# Minibinder against thioredoxin domain-containing protein 17: the interface, residue by residue

## The surface and the starting design

The target is thioredoxin domain-containing protein 17 from Calyptratae, a group of flies. The binder covers a patch with two characters. One side is a loop with a greasy pair, Val105 and Ile106. The other is a helix where Leu118 and Met121 sit among the acids Asp117 and Glu120.

Target sequence: MVRLEYTKGFDGFEKSISQLAQNNAKLFVYFTGEKDDKGVSWCPDCNVAGPKVEAAVKEFAGDDATFLTVDVGNRPFWKDMKNPFREDSRLKLMVIPTLIRWKTVIRLEGDQCEKPDLLEMFFNED

The binder is a 63-residue minibinder that meets this patch with two helices. On helix 1, Glu7, Glu10 and Leu11 lie against the target's Val105, and Leu11 and Tyr14 cover Ile106. On helix 2, Leu48 and Ile52 rest on Leu118, Val49 on Met121, and Arg41, Arg44 and Lys45 pair with the acids.

Starting design: NKSEREELKELLRYYMRIQRRLERALEAMRRNGASEKEEKRYRRKLRLVEEIIEEIREELRRQ

A model of the two together, with the target as the first chain:
């Protein structure tokens, strides 16, 4: 079973990444928008992608991999074009949801994150 | 820091590797007999990968 990790905010992301990247295991990072009390994100695309990403992680991500969910925060924070997720040179996030295979160029952005065949390839290297 | 163009080329190579694997798998399936369902699944994946490759090539032409 893949190791599932969660963090919120940019400071949480930095702490999590520094800890999780040390062991050279595969690290997948999923950026998504904050959810309300009912589990609904202000990000409509994140609501569509979330269940599909979760299913693909459980089915295709290997036992040696870690899947880190990063909650980027609320809508006003994300829409600020100067927020650290958008400015970070490793991330330069333009859209959420976004999946990144950490330390590679491989990522899925926006509606790509809801396509089961792309998710299978993303987690399974095929 | 890699340029955006260089990153796109690396991403293109990644998807082309997947494309070649899918093509070889489909060739083997046709030669050795595989279920219609499994062959259809691989063809669907191949179409999707081909679309992504073309999108990347178009972006490279714009750069």
């Amino acid at each position: 079973m893949v190791r599932l990790e969660y963090t919120k905010g940019f400071d949480g992301f930095e702490k999590s990444i520094s800890q999780l990247a040390q062991n050279n295991a595969k690290l997948f990072v999923y950026f998504t928008g904050e959810k309300d009390d009912k589990g609904v994100s202000w990000c409509p695309d994140c609501n569509v992608a979330g269940p599909k990403v979760e299913a693909a992680v459980k089915e295709f991500a290997g036992d040696d991999a870690t899947f880190l969910t990063v909650d980027v925060g609320n809508r006003p924070f994300w829409k600020d074009m100067k927020n650290p997720f958008r400015e970070d040179s490793r991330l330069k996030l333009m859209v959420i949801p976004t999946l990144i295979r950490w330390k590679t160029v491989i990522r899925l952005e926006g509606d790509q994150c809801e396509k089961p065949d792309l998710l299978e390839m993303f987690f399974n290297e095929d | 820091n890699k340029s955006e163009r260089e990153e796109l080329k690396e991403l293109l190579r990644y998807y082309m590797r997947i494309q070649r694997r899918l093509e070889r798998a489909l060739e083997a399936m046709r030669r050795n007999g595989a279920s219609e369902k499994e062959e259809k699944r691989y063809r669907r994946k191949l179409r999707l990968v081909e679309e992504i490759i073309e999108e990347i090539r178009e972006e490279l032409r714009r750069q």

All structures and binding outcomes here are computed, not measured in an experiment. The starting design is the first "current lead", and each variant is compared with the lead of its moment.

## The Val105–Ile106 loop and the Met121 helix

The first variant evaluated is p.Tyr14Gln + p.Val49Phe. This binder is predicted to bind far more weakly than the current lead, which stays in place. In the lead, Tyr14 on helix 1 covers the target's Ile106 and Val49 on helix 2 covers Met121. The model finds no settled pose for the variant, so its new contacts cannot be read. Glutamine is more polar than tyrosine and phenylalanine bulkier than valine; either change may be at fault.

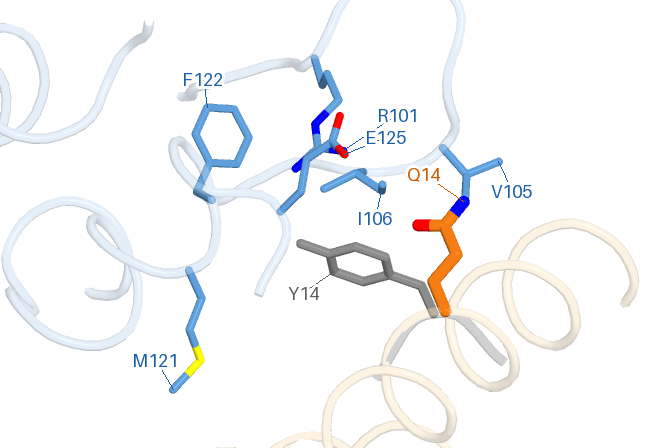
Close-up of p.Tyr14Gln laid onto the earlier design's pose, near the target's Ile106, Arg101 and Met121; old side chain gray, new one orange, target residues blue. Throughout, dashed lines are the polar contacts of just the one model drawn; only those that persist from model to model count as bonds in the text.

Per the model, binding after p.Leu11Ala + p.Val49Thr + p.Ile52Leu moves downward relative to the current lead, which is kept. Ala11 only grazes the target's Val105 and no longer reaches Ile106, and Thr49 has just a marginal touch on Met121. Leu52 still rests on Leu118, and the binder's Glu55 gains a hydrogen bond to Gln112. The likely cost is lost greasy contact at 11 and 49, though the substitutions are not separated.

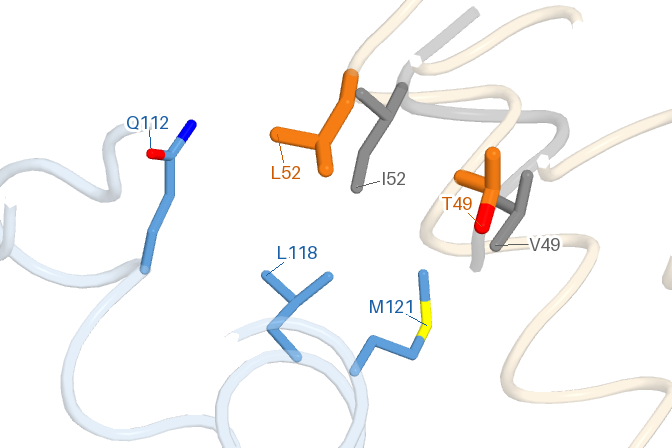
Close-up of p.Ile52Leu and p.Val49Thr with the target's Gln112, Leu118 and Met121.

Against the target, p.Glu7Asp + p.Arg44Phe makes for a binder predicted to be about unchanged, and the lead is not replaced. Asp7, on helix 1, keeps its contact with the target's Val105. On helix 2, Arg44 gives up a salt bridge with Asp117, and Phe44 hardly meets that residue. The tie suggests that this salt bridge adds little overall, unless the two substitutions offset each other.

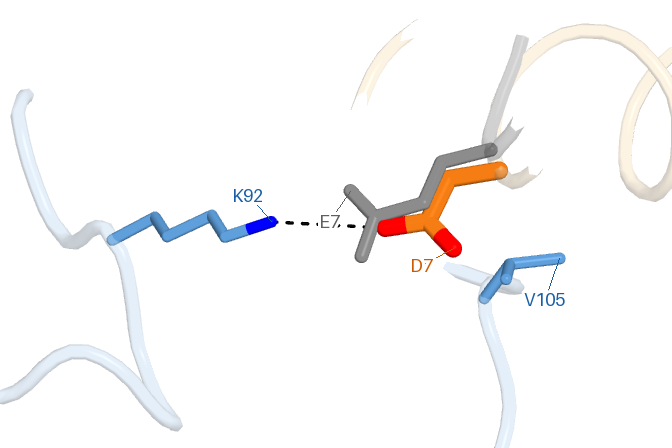
Close-up of p.Glu7Asp with the target's Lys92 and Val105.

The p.Leu11His + p.Arg44Asp + p.Val49Ala variant shows strongly reduced predicted binding to the target, and the lead stands. Again no reliable pose emerges. What is at stake is Leu11 on Val105 and Ile106, Arg44 paired with Asp117, and Val49 on Met121. Asp44 would put a negative charge near the target's own acid, a plausible source of repulsion, but histidine at 11 and alanine at 49 may contribute as well.

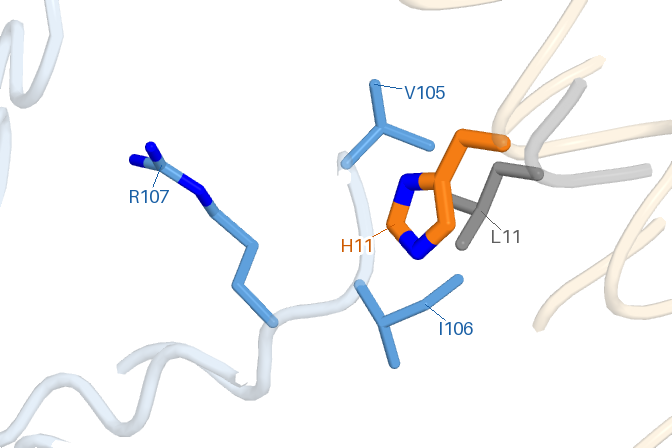
Close-up of p.Leu11His with the target's Val105, Ile106 and Arg107.

## Around Leu118 and Lys115

Against the current lead, the p.Lys2Met + p.Leu48Ala + p.Ile52Val variant wins on predicted affinity, and it becomes the new lead. Ala48 and Val52, both on helix 2, still rest on the target's Leu118 despite being smaller. Near the binder's start, Met2 lightly touches Lys92, where Lys2 had no steady partner. Glu55 gains a hydrogen bond to Gln112, but the losing p.Leu11Ala combination gained it too, so it cannot be the whole story. Slimmer side chains may simply fit better against Leu118.

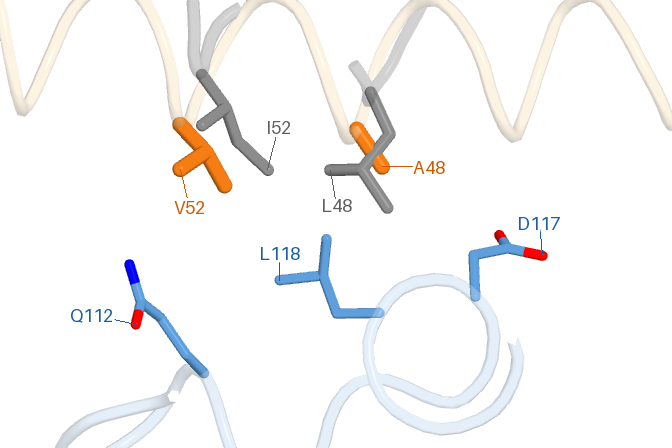
Close-up of p.Leu48Ala and p.Ile52Val with the target's Gln112, Asp117 and Leu118.

In comparison to the current lead, the binder carrying p.Tyr15Asp + p.Glu51Gly shows a predicted loss of affinity for the target, so the lead is unchanged. Tyr15 on helix 1 has only slight contact with the target's Arg107 and Leu108, and Asp15 has none that lasts. Glu51 on helix 2 forms a salt bridge with Lys115, which glycine, having no charge, cannot form. Losing that pairing is a reasonable explanation, but the tyrosine may matter too.

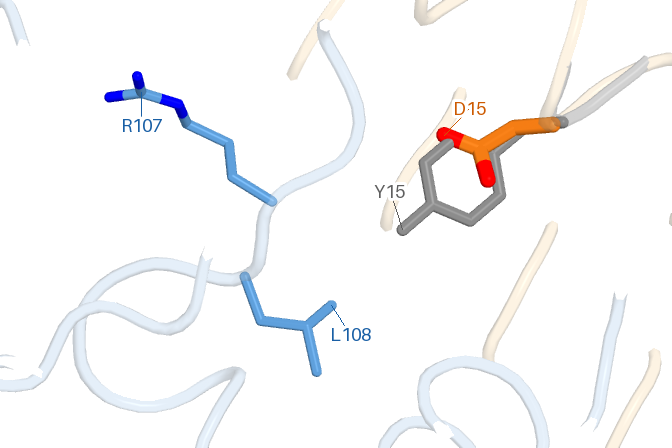
Close-up of p.Tyr15Asp with the target's Arg107 and Leu108.

## The Glu125 end of the site

The next variant evaluated is p.Ile18Asn + p.Lys45Arg. This binder is predicted to bind far more weakly than the current lead, which is retained. Ile18 on helix 1 lies against the target's Glu125; Lys45 on helix 2 contacts Asp117 and Met121 and forms a salt bridge with Glu120. The variant has no dependable pose. Arginine keeps the positive charge at 45, so the polar asparagine at 18 is one suspect, but the pair leaves this open.

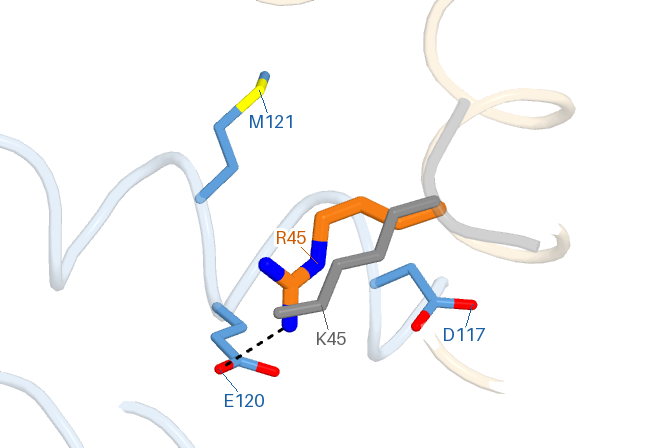
Close-up of p.Lys45Arg with the target's Asp117, Glu120 and Met121.

Per the model, binding after p.Arg21Asp moves sharply downward relative to the current lead, which remains. Arg21, on helix 1, forms a salt bridge with the target's Glu125. Asp21 has no steady contact, and neighboring Ile18 loses its hold on Glu125 as well. Lys45 gains a salt bridge with Asp117, evidently not enough to compensate. Since this is a single substitution, the loss is its own, and like charges facing each other probably explain it.

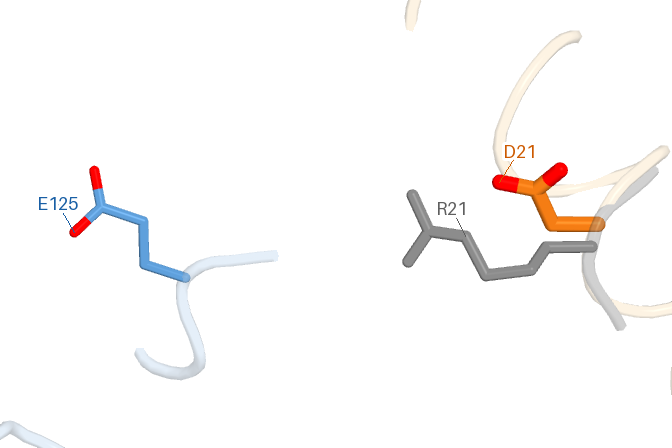
Close-up of p.Arg21Asp with the target's Glu125.

Against the target, p.Arg17Tyr makes for a binder predicted to be worse, and the lead holds. The side chain of Arg17, on helix 1, hydrogen-bonds to the backbone of the target's Asp126. Tyr17 finds no lasting partner. Tyrosine also lacks arginine's positive charge, which probably suits this acidic end of the target.

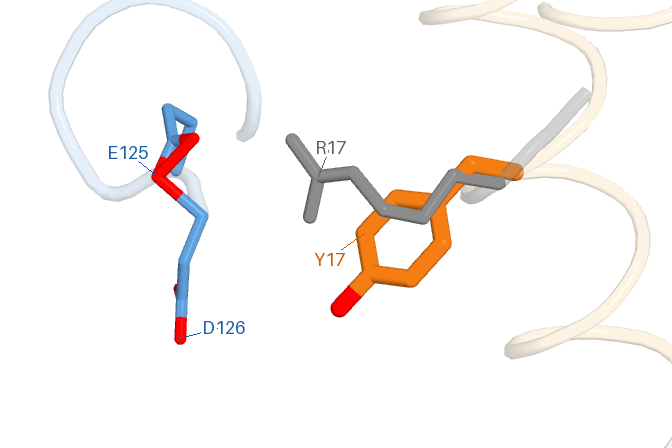
Close-up of p.Arg17Tyr with the target's Glu125 and Asp126.

## The acidic helix and the Lys92 loop

The p.Arg41Trp + p.Glu51Lys variant shows strongly reduced predicted binding to the target, and the lead is kept. Both positions are on helix 2. Arg41 only skims the target's Glu120, while Glu51 holds a salt bridge with Lys115. No trustworthy pose is found for the variant. Lys51 would set positive against positive at Lys115, which may well hurt, though the bulky Trp41 cannot be cleared.

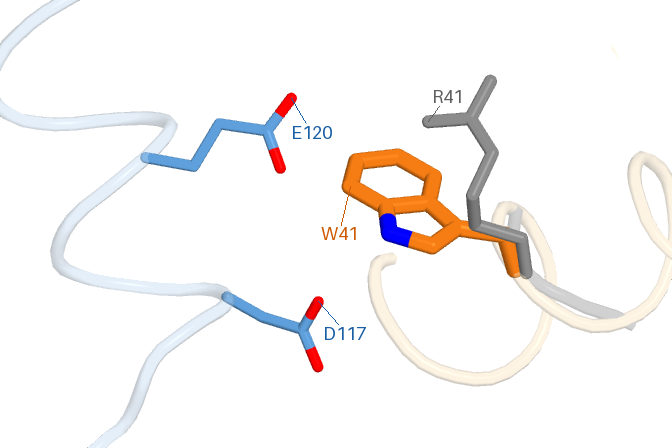
Close-up of p.Arg41Trp laid onto the earlier design's pose, near the target's Asp117 and Glu120.

Against the current lead, the p.Glu4Leu variant wins on predicted affinity and is carried forward. Glu4, near the start of helix 1, has only a faint contact with the target's Lys92; Leu4 settles against it. This is a single substitution, so the gain belongs to it. Leucine can probably use the greasy stretch of the lysine side chain, which seems worth more here than a nearby opposite charge.

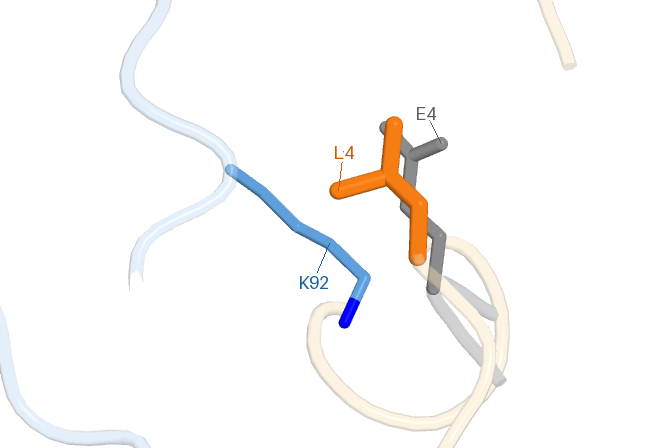
Close-up of p.Glu4Leu with the target's Lys92.

In comparison to the current lead, the binder carrying p.Lys45Asn shows a large predicted loss of affinity for the target, and the lead stays. Lys45 contacts the target's Asp117 and forms a salt bridge with Glu120. With Asn45 the model reaches no clear pose. Asparagine is shorter and uncharged, so it cannot replace that salt bridge, the likeliest reason for the loss.

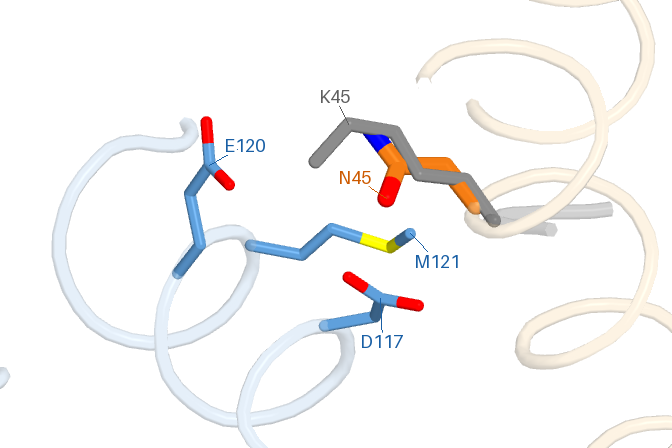
Close-up of p.Lys45Asn with the target's Asp117, Glu120 and Met121.

Next to be evaluated is p.Glu7Met + p.Arg21Lys. This binder is predicted to bind more strongly than the current lead and replaces it. Glu7 touches the target's Lys92 and Val105 and forms a salt bridge with Lys92; Met7 gives up the charge but covers Lys92, Val105 and Arg107. Arg21 has no steady contact in this lead, whereas Lys21 pairs with Glu125. Elsewhere, Leu4 reaches Met94, Val52 reaches Gln112, and the side chain of Tyr15 hydrogen-bonds to the backbone of Arg107. Greasy methionine probably suits Val105, but the pair shares the credit.

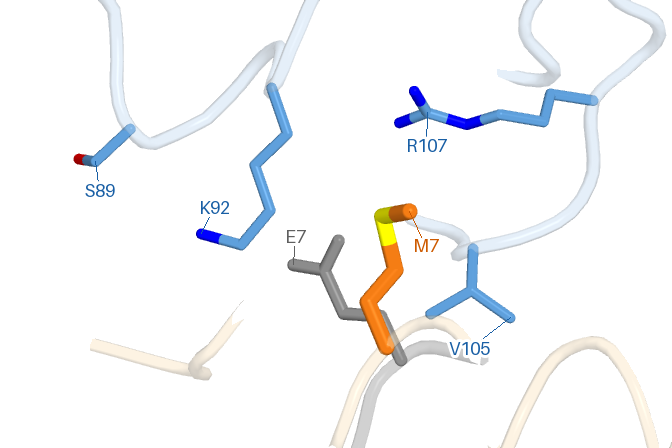
Close-up of p.Glu7Met with the target's Ser89, Lys92, Val105 and Arg107.

Per the model, binding after p.Lys9Glu + p.Gln19Glu + p.Asn32Arg moves neither up nor down to any clear degree relative to the current lead, which is not replaced. All three residues belong to helix 1, and none has a steady target contact before or after. Met2 gains contact with the target's Val105, with no visible benefit. Changes away from the interface would be expected to matter little.

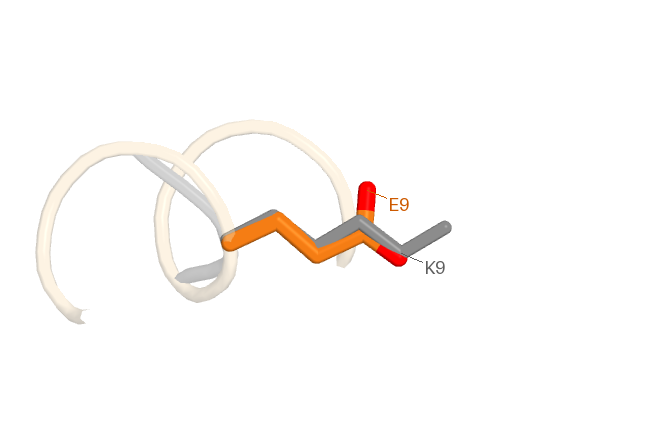
Close-up of p.Lys9Glu, where no target residue is close enough to be drawn.

## Both helices against the target

Against the target, p.Leu11Thr + p.Tyr15Trp + p.Glu55Arg makes for a binder predicted to be worse, and the lead stands. Thr11 swaps greasy contact with Val105 and Ile106 for a hydrogen bond to the backbone of Val105. Trp15 trades its bond to the Arg107 backbone for contact with Leu108. Arg55 turns an uneasy closeness to the target's Asp111 into a salt bridge, yet sits near Lys115. Leu4 and Met7 also lose contacts. The smaller, more polar threonine is a likely contributor, not a proven one.

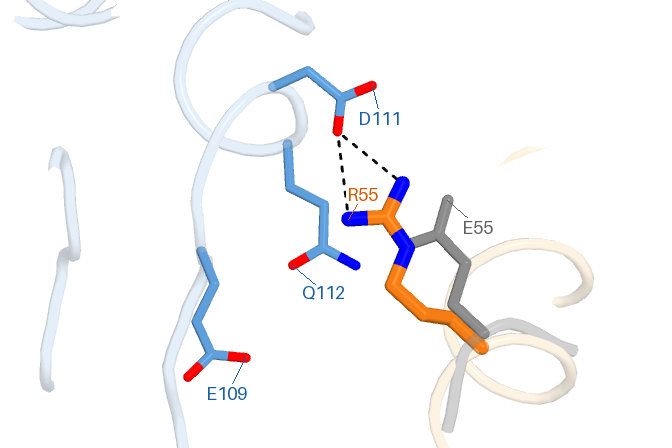
Close-up of p.Glu55Arg with the target's Glu109, Asp111 and Gln112.

The p.Glu10Pro + p.Ala48Val variant shows strongly reduced predicted binding to the target, so the lead is unchanged. Pro10 still touches the target's Val105 and Val48 still touches Leu118. The losses lie nearby on helix 1: Leu4 leaves Lys92, and Met7 and Leu11 leave Val105. Proline fits poorly inside a helix, which may disturb these neighbors, but the variant does not isolate it.

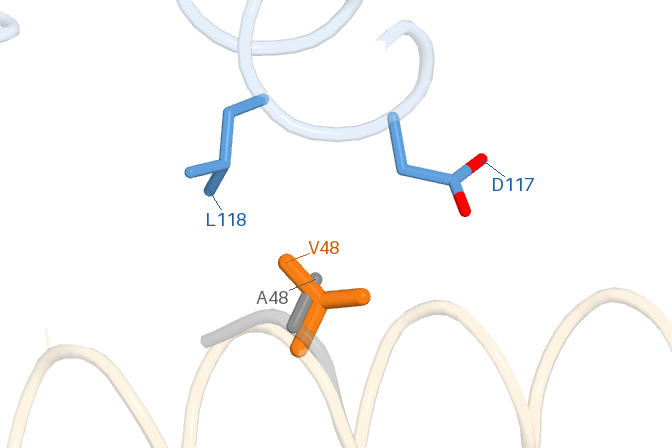
Close-up of p.Ala48Val with the target's Asp117 and Leu118.

Against the current lead, the p.Lys45Tyr variant loses on predicted affinity, and the lead is retained. Tyr45 touches the target's Asp117 and Met121 and hydrogen-bonds to Glu120. New contacts also appear from Asn1 to Ser89, Met2 to Val105 and Glu59 to Met94. Even so, the salt bridge with Glu120 is gone, and an uncharged tyrosine probably cannot make up for it.

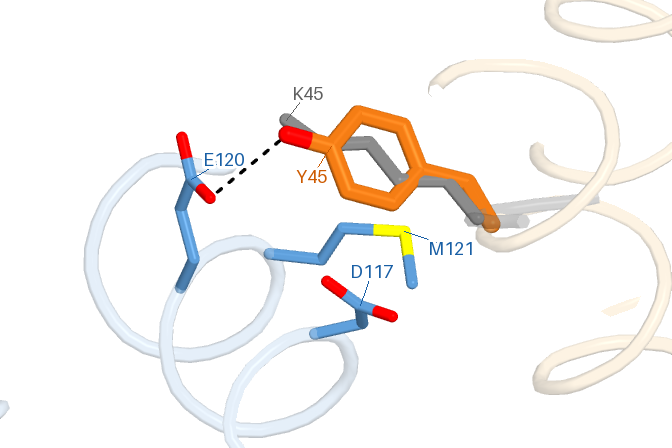
Close-up of p.Lys45Tyr with the target's Asp117, Glu120 and Met121.

In comparison to the current lead, the binder carrying p.Leu11Gly + p.Tyr14Phe + p.Arg41Leu shows a large predicted loss of affinity for the target, and the lead remains. Leu11 covers Val105 and Ile106, Tyr14 touches Ile106 and hydrogen-bonds to Arg101, and Arg41 brushes Glu120. The model offers no firm pose for the variant. Glycine has no side chain to cover the loop, and phenylalanine lacks the hydroxyl; both may count.

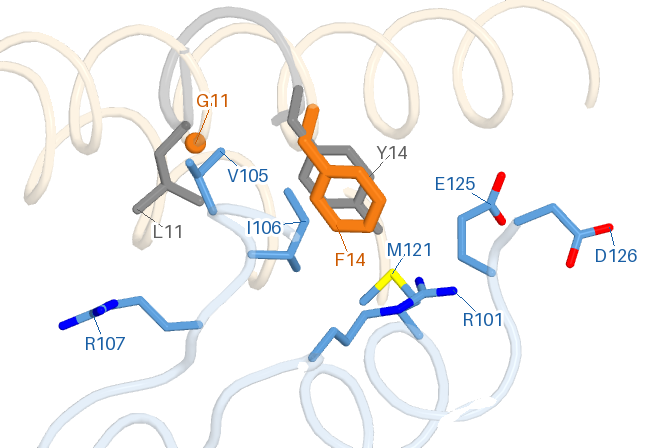
Close-up of p.Tyr14Phe and p.Leu11Gly with the target's Arg101, Val105 and Ile106.

Also evaluated is p.Asn1Asp + p.Lys45Leu + p.Val52Pro. This binder is predicted to bind far more weakly than the current lead, which stays. The whole pose shifts. Asp1 gains a hydrogen bond to the target's Ser89, but Leu45 loses the salt bridge with Glu120, and Pro52 leaves Leu118 and only just meets Gln112. The lost charge at 45 and a proline within helix 2 are both plausible causes.

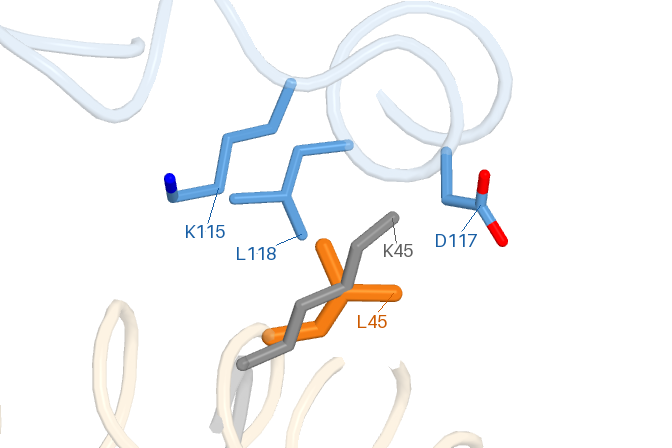
Close-up of p.Lys45Leu, with the old binder laid onto the new pose, near the target's Lys115, Asp117 and Leu118.

## The final lead

The best design overall is the lead set by p.Glu7Met + p.Arg21Lys, which also carries p.Lys2Met, p.Glu4Leu, p.Leu48Ala and p.Ile52Val. It is predicted to bind far more strongly than the starting design.

Final design: NMSLREMLKELLRYYMRIQRKLERALEAMRRNGASEKEEKRYRRKLRAVEEVIEEIREELRRQ

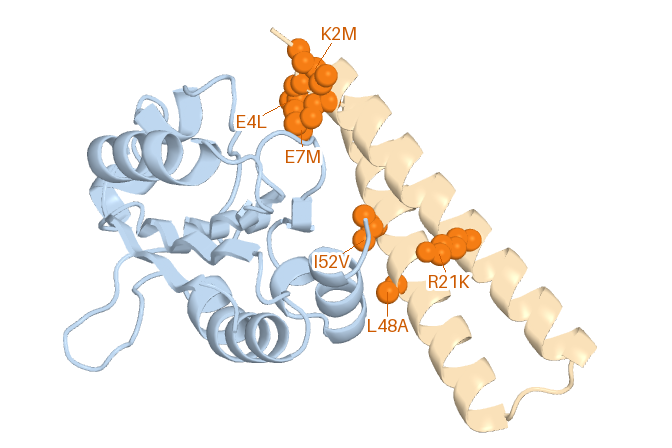
The whole final complex, target pale blue and binder pale orange, with the side chains that differ from the start as orange spheres.

## What this target wants from a binder

The predictions favor a greasy strip along helix 1. Leucine at 4 is the clearest gain, and methionine at 7 belongs to a winning pair. Leucine at 11 covers Val105 and Ile106; alanine, histidine, threonine and glycine there all appear in losing combinations. Tyrosine at 14 looks worth keeping on similar, unisolated evidence.

On helix 2, lysine at 45 is the best-supported position: asparagine and tyrosine each lose on their own. Small greasy residues, alanine at 48 and valine at 52, suit Leu118 in a winning combination, and valine at 49 has no successful replacement so far.

Charge should oppose charge. The predictions favor a positive residue at 21 facing Glu125, where aspartate alone is very costly, and arginine at 17 near Asp126. Glutamate at 51, facing Lys115, is probably useful too. The pairing of Arg44 with Asp117 looks less critical, since phenylalanine there appears in a tie.

What to avoid is acid facing the target's acids, loss of the charge at 45, polar or very small residues at 11, and, more tentatively, proline within either helix.